Substitutions in a minibinder against nucleoside diphosphate kinase

Target, nucleoside diphosphate kinase: MEKTFLMVKPDGVQRNLIGEIVSRFEKKGFQLAGAKLMSIPTELAEQHYGEHKERPFFGELVEFITSGPVFAMVWQGENVISTARLMMGATNPKDALPGTIRGDFGVTVGKNIIHGSDSPESAVREIGLFFKETELVEYTKLVNEWIY

Starting binder, 84 residues: QSLVEEYESSGVETLEDGAQLMKAVEGYDNEDYIAPLLQAAETKSPEENEKIAKEFTDPDERKAYEIMVRAARKEAEEEAKAAQ

A model of the two together, with the target as the first chain:
Amino acid sequence: MEKTFLMVKPDGVQRNLIGEIVSRFEKKGFQLAGAKLMSIPTELAEQHYGEHKERPFFGELVEFITSGPVFAMVWQGENVISTARLMMGATNPKDALPGTIRGDFGVTVGKNIIHGSDSPESAVREIGLFFKETELVEYTKLVNEWIY
Amino acid sequence: QSLVEEYESSGVETLEDGAQLMKAVEGYDNEDYIAPLLQAAETKSPEENEKIAKEFTDPDERKAYEIMVRAARKEAEEEAKAAQ
Repeated sequence: MEKTFLMVKPDGVQRNLIGEIVSRFEKKGFQLAGAKLMSIPTELAEQHYGEHKERPFFGELVEFITSGPVFAMVWQGENVISTARLMMGATNPKDALPGTIRGDFGVTVGKNIIHGSDSPESAVREIGLFFKETELVEYTKLVNEWIY
Repeated sequence: QSLVEEYESSGVETLEDGAQLMKAVEGYDNEDYIAPLLQAAETKSPEENEKIAKEFTDPDERKAYEIMVRAARKEAEEEAKAAQ
């Protein structure tokens, strides 16, 4: 079943939104496979944003994501990558619909609360960057026959 | 004709249109990277945005950023008119 990487960014953690965000993905019917509060080391942040290393704002991206703790997560379910990004809402909170995370809680684009993988390839790469195999949990969710 | 030239000829009207152009030119849909571009286009001075644009080594990316800045200014002008 498809997995995605989601991360509550330092602004979302400071705003006490972890519980709300976890609740939304659980109620949607996705299965949590891993979660941790962490401080991202600079080297890991540089790897995460590595495709932008030659572009403006690379340093600012690294500085922001390392400025405080993040809540890193792995979720699984059918179409979880695209569905999670729909639940997050538009990149700029001013354009995000009510009912989405950014539409309900975001104010400015620079503080837009959450990151989610943009493709299956990115999800595999980001999960591997942030989680060891031992930090991921495989289990059967009994409610799946009521969802699928 | 490049994607940037097509967008210039069609007239980009909103900052979101410019953001979509930048995603297409870069080949990524990474919102973490698009976010600071959007913020800068809306909030930085023309002088600061000119410096930022020159930091792009890819000319298509540079032009896409310049289009974003122009669209942000146009959007702000339309919002100011609507508030009168």

The site on the target combined a polar, largely basic region (K9, Y49, R85, T91, R102 and H115) with a more hydrophobic surface (P56, F57, L61 and V109), bordered by E51, H52 and R55. The binder covered it mainly with helix 3 and the preceding loop. Nothing here was measured: the structures were predicted, and each effect on binding was a computational judgement of the predicted interface. Each round started from, and was compared with, the best design so far, called the reference.

Round 1 made N30Q in the binder loop before helix 3, and the modelled interaction stayed about the same. N30 had only grazed target E51, H52 and D118. The longer glutamine reached target Y49, hydrogen-bonded to H52 and made a backbone hydrogen bond with D118. These contacts brought no evident benefit, and the starting design remained the reference.

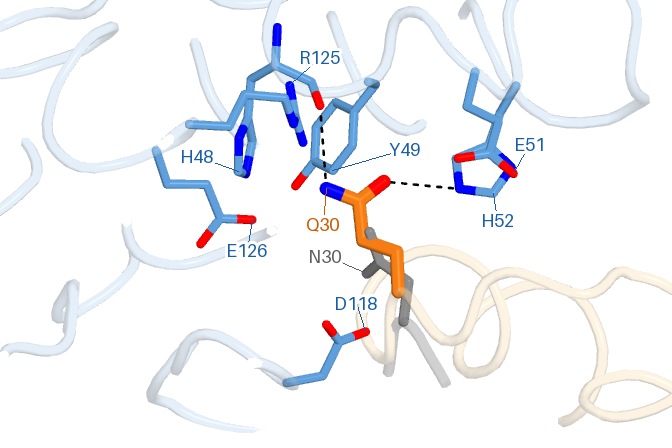
N30Q near target Y49, H52 and D118, with the old side chain in gray, the new one in orange and target residues in blue. Each close-up shows one of several predicted models, with close polar atoms joined by dashes; the text counts only contacts that most of the models share.

Round 2 tried E31Y in helix 3, and the variant was expected to be a weaker binder. E31 had formed salt bridges with target R85 and R102 and a hydrogen bond with T91. The tyrosine could not be placed reliably, but removing a negative charge beside these arginines was a plausible cost. E31 stayed.

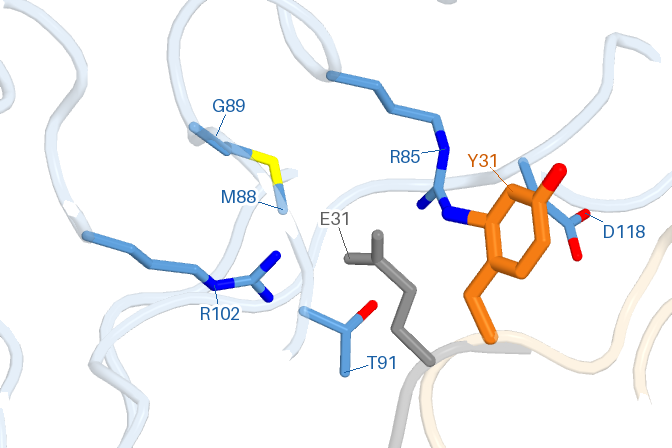
E31Y with target R85, T91 and R102.

In round 3, E31D at the same position made the modelled interaction stronger. Aspartate preserved the salt bridges to target R85 and R102 and the hydrogen bond to T91, while its close packing shifted from R85 to R102. The shorter side chain may have held the same charge in place with less freedom to lose. D31 was carried forward.

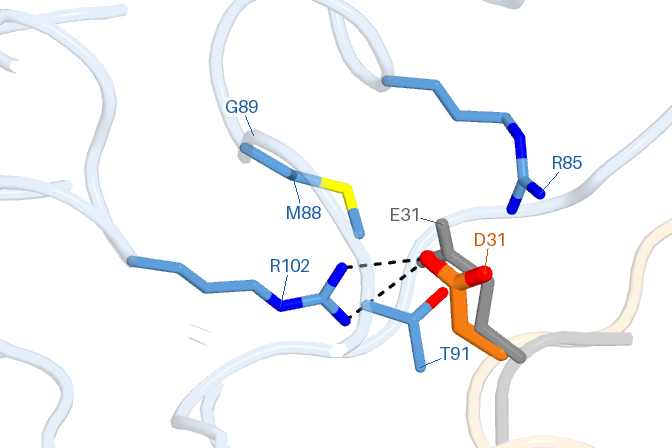
E31D among target R85, M88, T91 and R102.

Round 4 changed the next helix 3 residue with D32S, and the modelled interaction got weaker. D32 had made a salt bridge to target K9 and hydrogen bonds to Y49 and H115, whereas serine merely rested against Y49. It was probably too short, and lacked the charge, to serve this polar pocket. Elsewhere, binder E26 lost its salt bridge to target R55. The substitution was dropped.

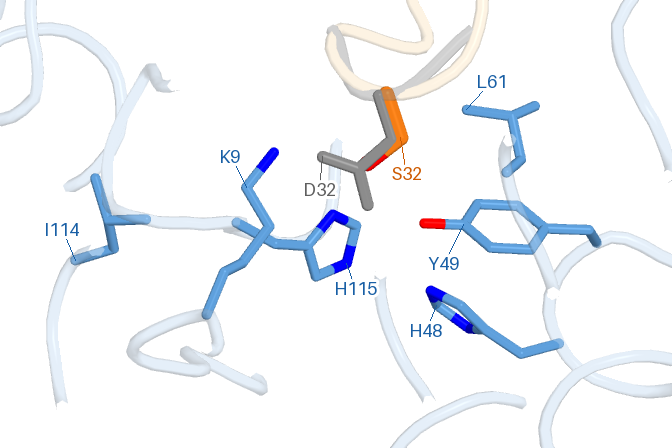
D32S with target K9, Y49 and H115.

Round 5 placed E26L in helix 2, giving what was expected to be a stronger binder. Glutamate had both lain against target R55 and formed a salt bridge with it, and leucine kept only the packing. Arginine offers a hydrocarbon stem as well as a charge, so a nonpolar partner may have been worth more than an ion pair competing with water. Binder D29 lost its backbone hydrogen bond to target R85, but the variant became the reference.

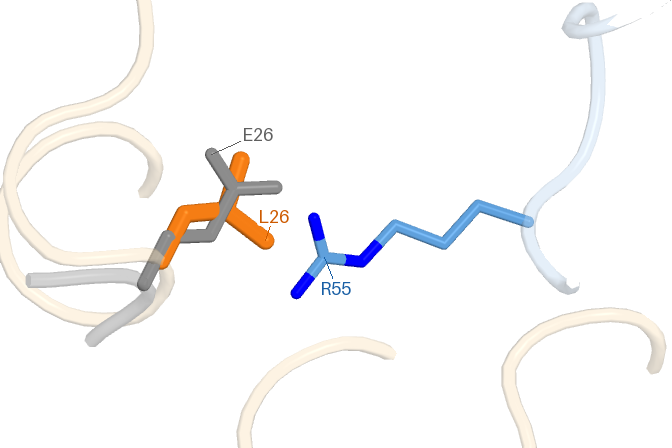
E26L beside target R55.

With P36Y in helix 3, round 6 left the modelled interaction essentially unchanged. Proline had sat against target F57 and L61. Tyrosine retained those contacts and extended to target E60, hydrogen-bonding to its backbone, while binder D32 lost its packing against target H115. The surface appeared to have room for a ring without rewarding it, and P36 was retained.

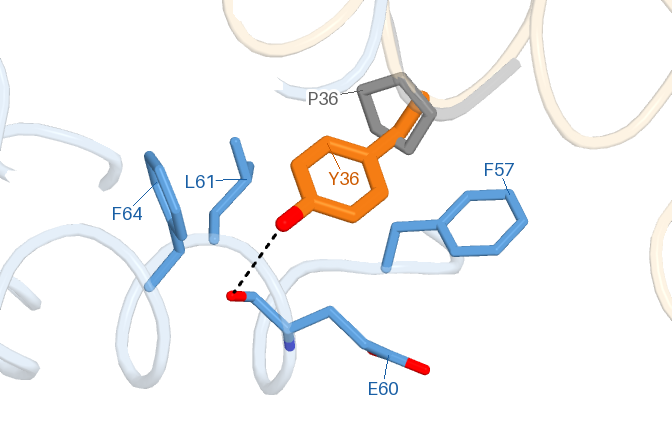
P36Y with target F57, E60 and L61.

Round 7 combined Y28Q in the loop with Y33Q in helix 3, and the modelled interaction became much weaker. Y28, which in this reference touched target S119, gave way to a glutamine hydrogen-bonded to S122. Y33 had lain against target H52, R55 and L61 and hydrogen-bonded to the P56 backbone. Q33 kept most of this and added a hydrogen bond to H52, but no longer reached L61. Binder D32 also lost its packing with target H115. Losing the broad aromatic surface at position 33 was a plausible cause, though neither substitution was tested alone. Both were discarded.

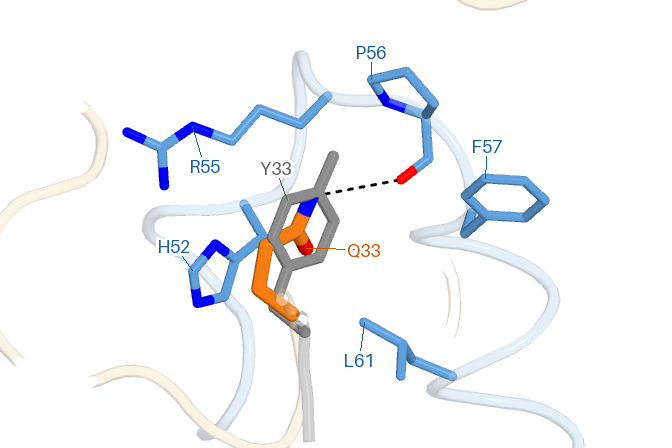
Y33Q with target H52, R55, P56 and L61.

Round 8 introduced L26D in helix 2, and this design was expected to be a much weaker binder. Aspartate formed a salt bridge with target R55 in place of leucine's packing, and binder D29 regained its backbone hydrogen bond to target R85. As in round 5, nonpolar contact with R55 seemed to matter more than pairing with its charge. Aspartate's low helix propensity may have added to the cost. L26 stayed.

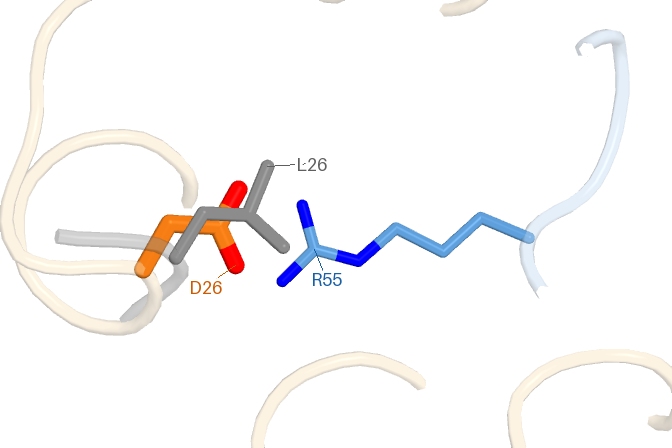
L26D beside target R55.

The loop substitution N30D in round 9 made no appreciable difference to the modelled interaction. In this reference, N30 touched target H115 and made a backbone hydrogen bond with D118. Aspartate exchanged these for a hydrogen bond to target H52, and the backbone bond from binder D29 to target R85 returned. The trade looked even, and the reference kept N30.

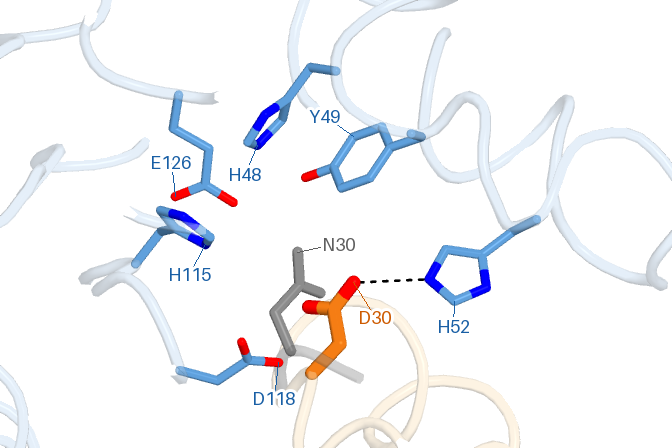
N30D with target H52, H115 and D118.

Round 10 paired Y28K in the loop with E42M in helix 3, and the modelled interaction got stronger. Where tyrosine had touched target S119, lysine lay along E51, formed a salt bridge with it and hydrogen-bonded to S122. Methionine gave up the salt bridge from binder E42 to target K94 and only brushed N92 and V109. Binder D29 also recovered its backbone hydrogen bond to target R85. A positive charge at this acidic edge of the site was an appealing explanation, but the contributions could not be separated. Both substitutions entered the reference.

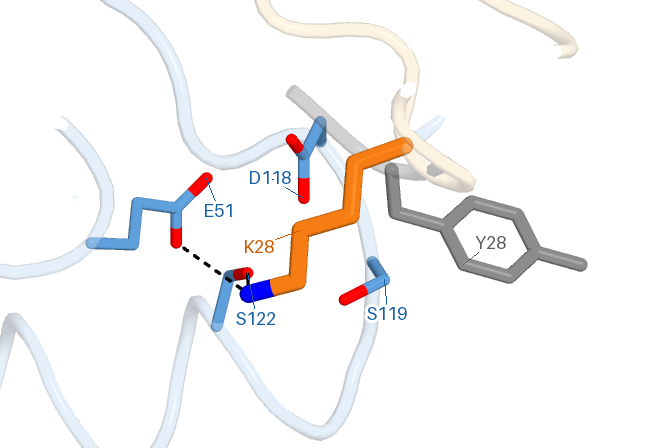
Y28K with target E51, S119 and S122.

After L38M in helix 3, the round 11 design was expected to bind about as well as the reference. Leucine had contacted target T91 and V109, and methionine added N92. Binder K23 gained a hydrogen bond to target T91, while binder K28 lost its bond to target S122. Either hydrophobic side chain seemed adequate here, and L38 was kept.

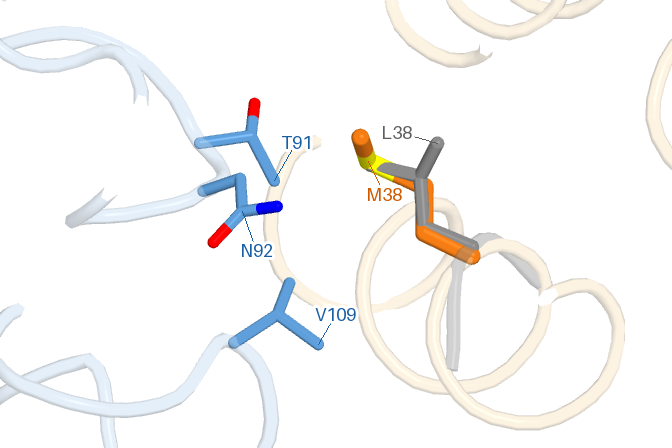
L38M with target T91, N92 and V109.

Round 12 tested L26N in helix 2, which weakened the modelled interaction. Asparagine made only glancing contact with target R55, where leucine had been well seated. The hydrogen bonds of binder K23 and K28 shifted just as in the neutral round 11, so they were unlikely to be the cause. A short polar residue again seemed a poor replacement for nonpolar bulk, and the reference stood.

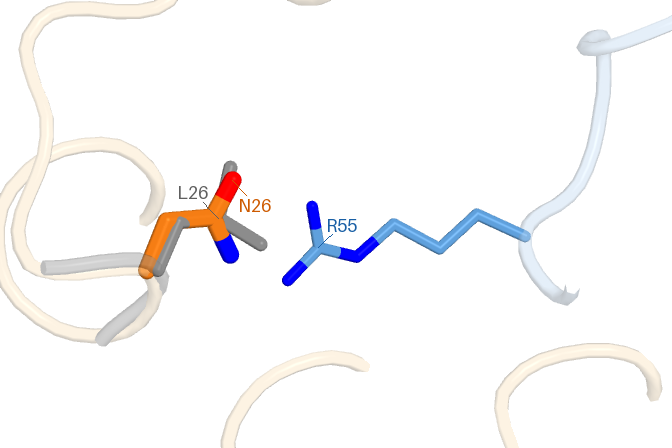
L26N beside target R55.

Round 13 put D32W into helix 3, and the result was expected to be a far weaker binder. Tryptophan contacted target M7, H48, Y49, I65 and H115 and hydrogen-bonded to H48, H115 and E126, but the aspartate's salt bridge to K9 and hydrogen bond to Y49 were gone. The binder loop changed partners too: K28 lost its bonds to target E51 and S122, and D29 lost its backbone bond to target R85 and came near the like-charged D118. The bulky ring probably fitted only by disturbing its neighbours. Together with D32S, this suggested a need for a compact acid, and D32 remained.

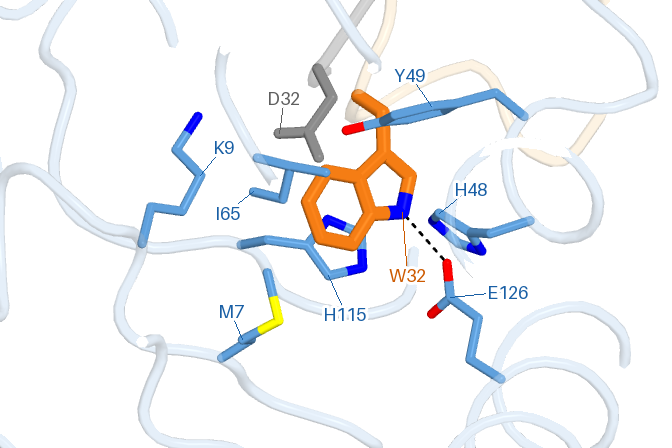
D32W among target K9, H48, Y49, H115 and E126.

In round 14, N30F in the loop and E61W in helix 5 together made the modelled interaction much weaker. N30 had been in only light contact with target E51, H52 and D118, while binder E61 had formed a salt bridge with target R55. Neither aromatic side chain had a dependable predicted position. Crowding of the polar loop and loss of the salt bridge were both possible, but the contacts could not settle the cause. Neither substitution was kept.

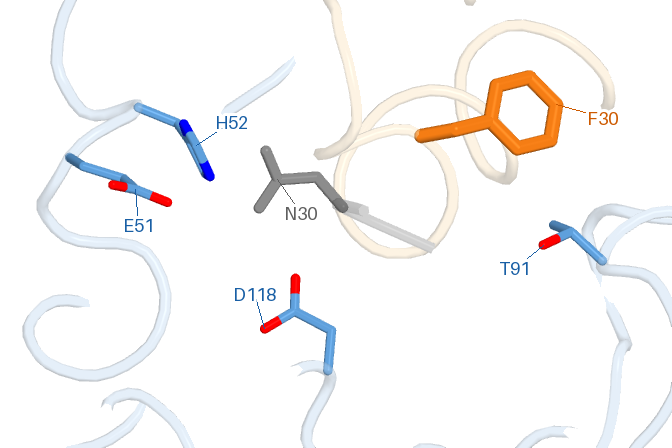
N30F with target E51, H52, T91 and D118.

Round 15 applied N30D to the current reference, and the modelled interaction grew stronger. In place of asparagine's light contacts, aspartate hydrogen-bonded to target H52, although it sat near the negative charges of E51 and D118. Binder K28 gained packing and a salt bridge with target D118, while also approaching the positive R125. The same substitution had been neutral in round 9, before K28 and M42 were present. One reading was that the nearby lysine offset the charge repulsion and let the loop profit from the new bonds. D30 was carried forward.

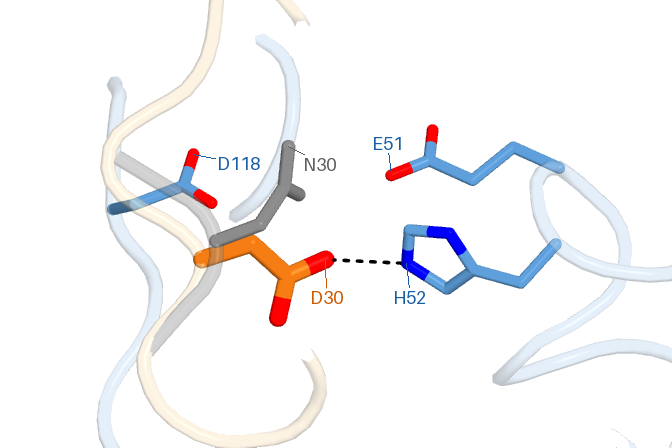
N30D with target E51, H52 and D118.

Round 16 repeated L38M with D30 in place, and the modelled interaction held roughly steady. Methionine again added target N92 to leucine's contacts with T91 and V109. Binder A35 settled against target V109, while binder K28 lost its packing with target D118. The extra reach still offered no clear advantage, so L38 stayed.

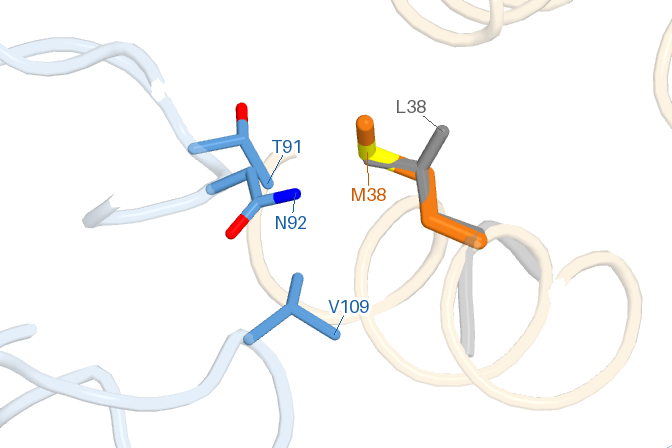
L38M beside target T91, N92 and V109.

Round 17 made S10Q in helix 1, and the variant was expected to be neither a stronger nor a weaker binder. Neither residue had a lasting contact with the target. A salt bridge appeared between binder E75 and target K94 without apparent effect, and the substitution was not adopted.

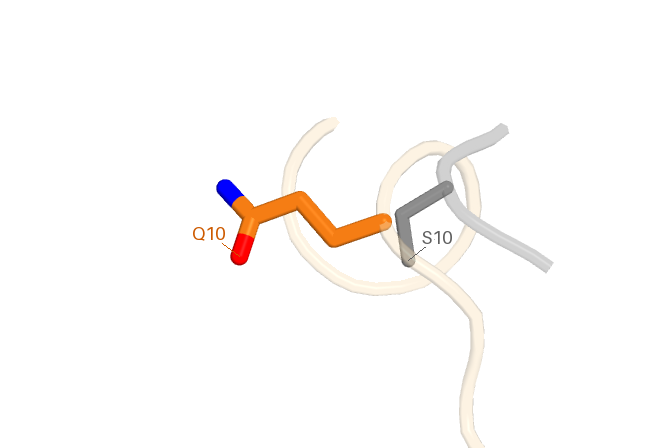
S10Q, with no target residue close enough to be drawn.

The best design overall was the reference from round 15, carrying E26L, Y28K, N30D, E31D and E42M. Its interface was predicted with confidence, and it was expected to be a much stronger binder than the starting design.

Final binder: QSLVEEYESSGVETLEDGAQLMKAVLGKDDDDYIAPLLQAAMTKSPEENEKIAKEFTDPDERKAYEIMVRAARKEAEEEAKAAQ

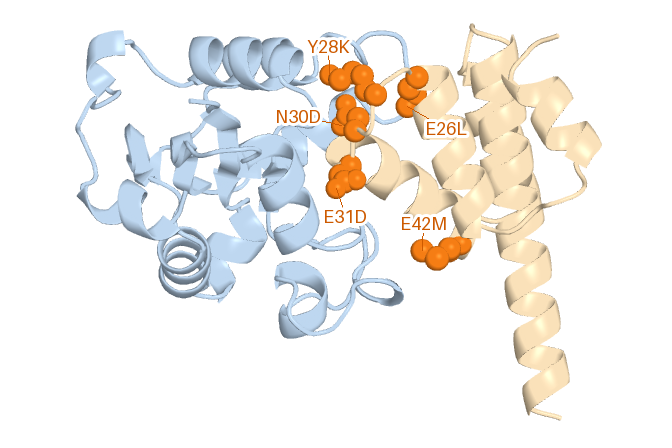
The whole final complex, with the target in pale blue, the binder in pale orange and the side chains that differ from the start as orange spheres.

For this target, the predictions favored an acidic run where the binder's loop entered helix 3. D29 paired with target R85, D31 with R85 and R102, and D32 with K9, Y49 and H115. Aspartate did better than glutamate or tyrosine at position 31, and better than serine or tryptophan at 32. D30, bonded to target H52, helped only in the design that carried M42 and K28, the lysine facing target E51 and D118.

Around that polar core, the favored design set a nonpolar L26 against target R55 and kept E61 as that arginine's charged partner. It held an aromatic Y33 against target H52, R55 and L61, and covered target F57 with the nonpolar P36, L37, A40 and I52. Leucine and methionine served about equally at position 38, against target T91 and V109. The predictions disfavored short polar residues at 26 and loss of the acid at 31 or 32, as well as the paired glutamines at 28 and 33 and the paired aromatics at 30 and 61. Larger side chains that simply added contacts, as at 36 and 38, brought no predicted gain.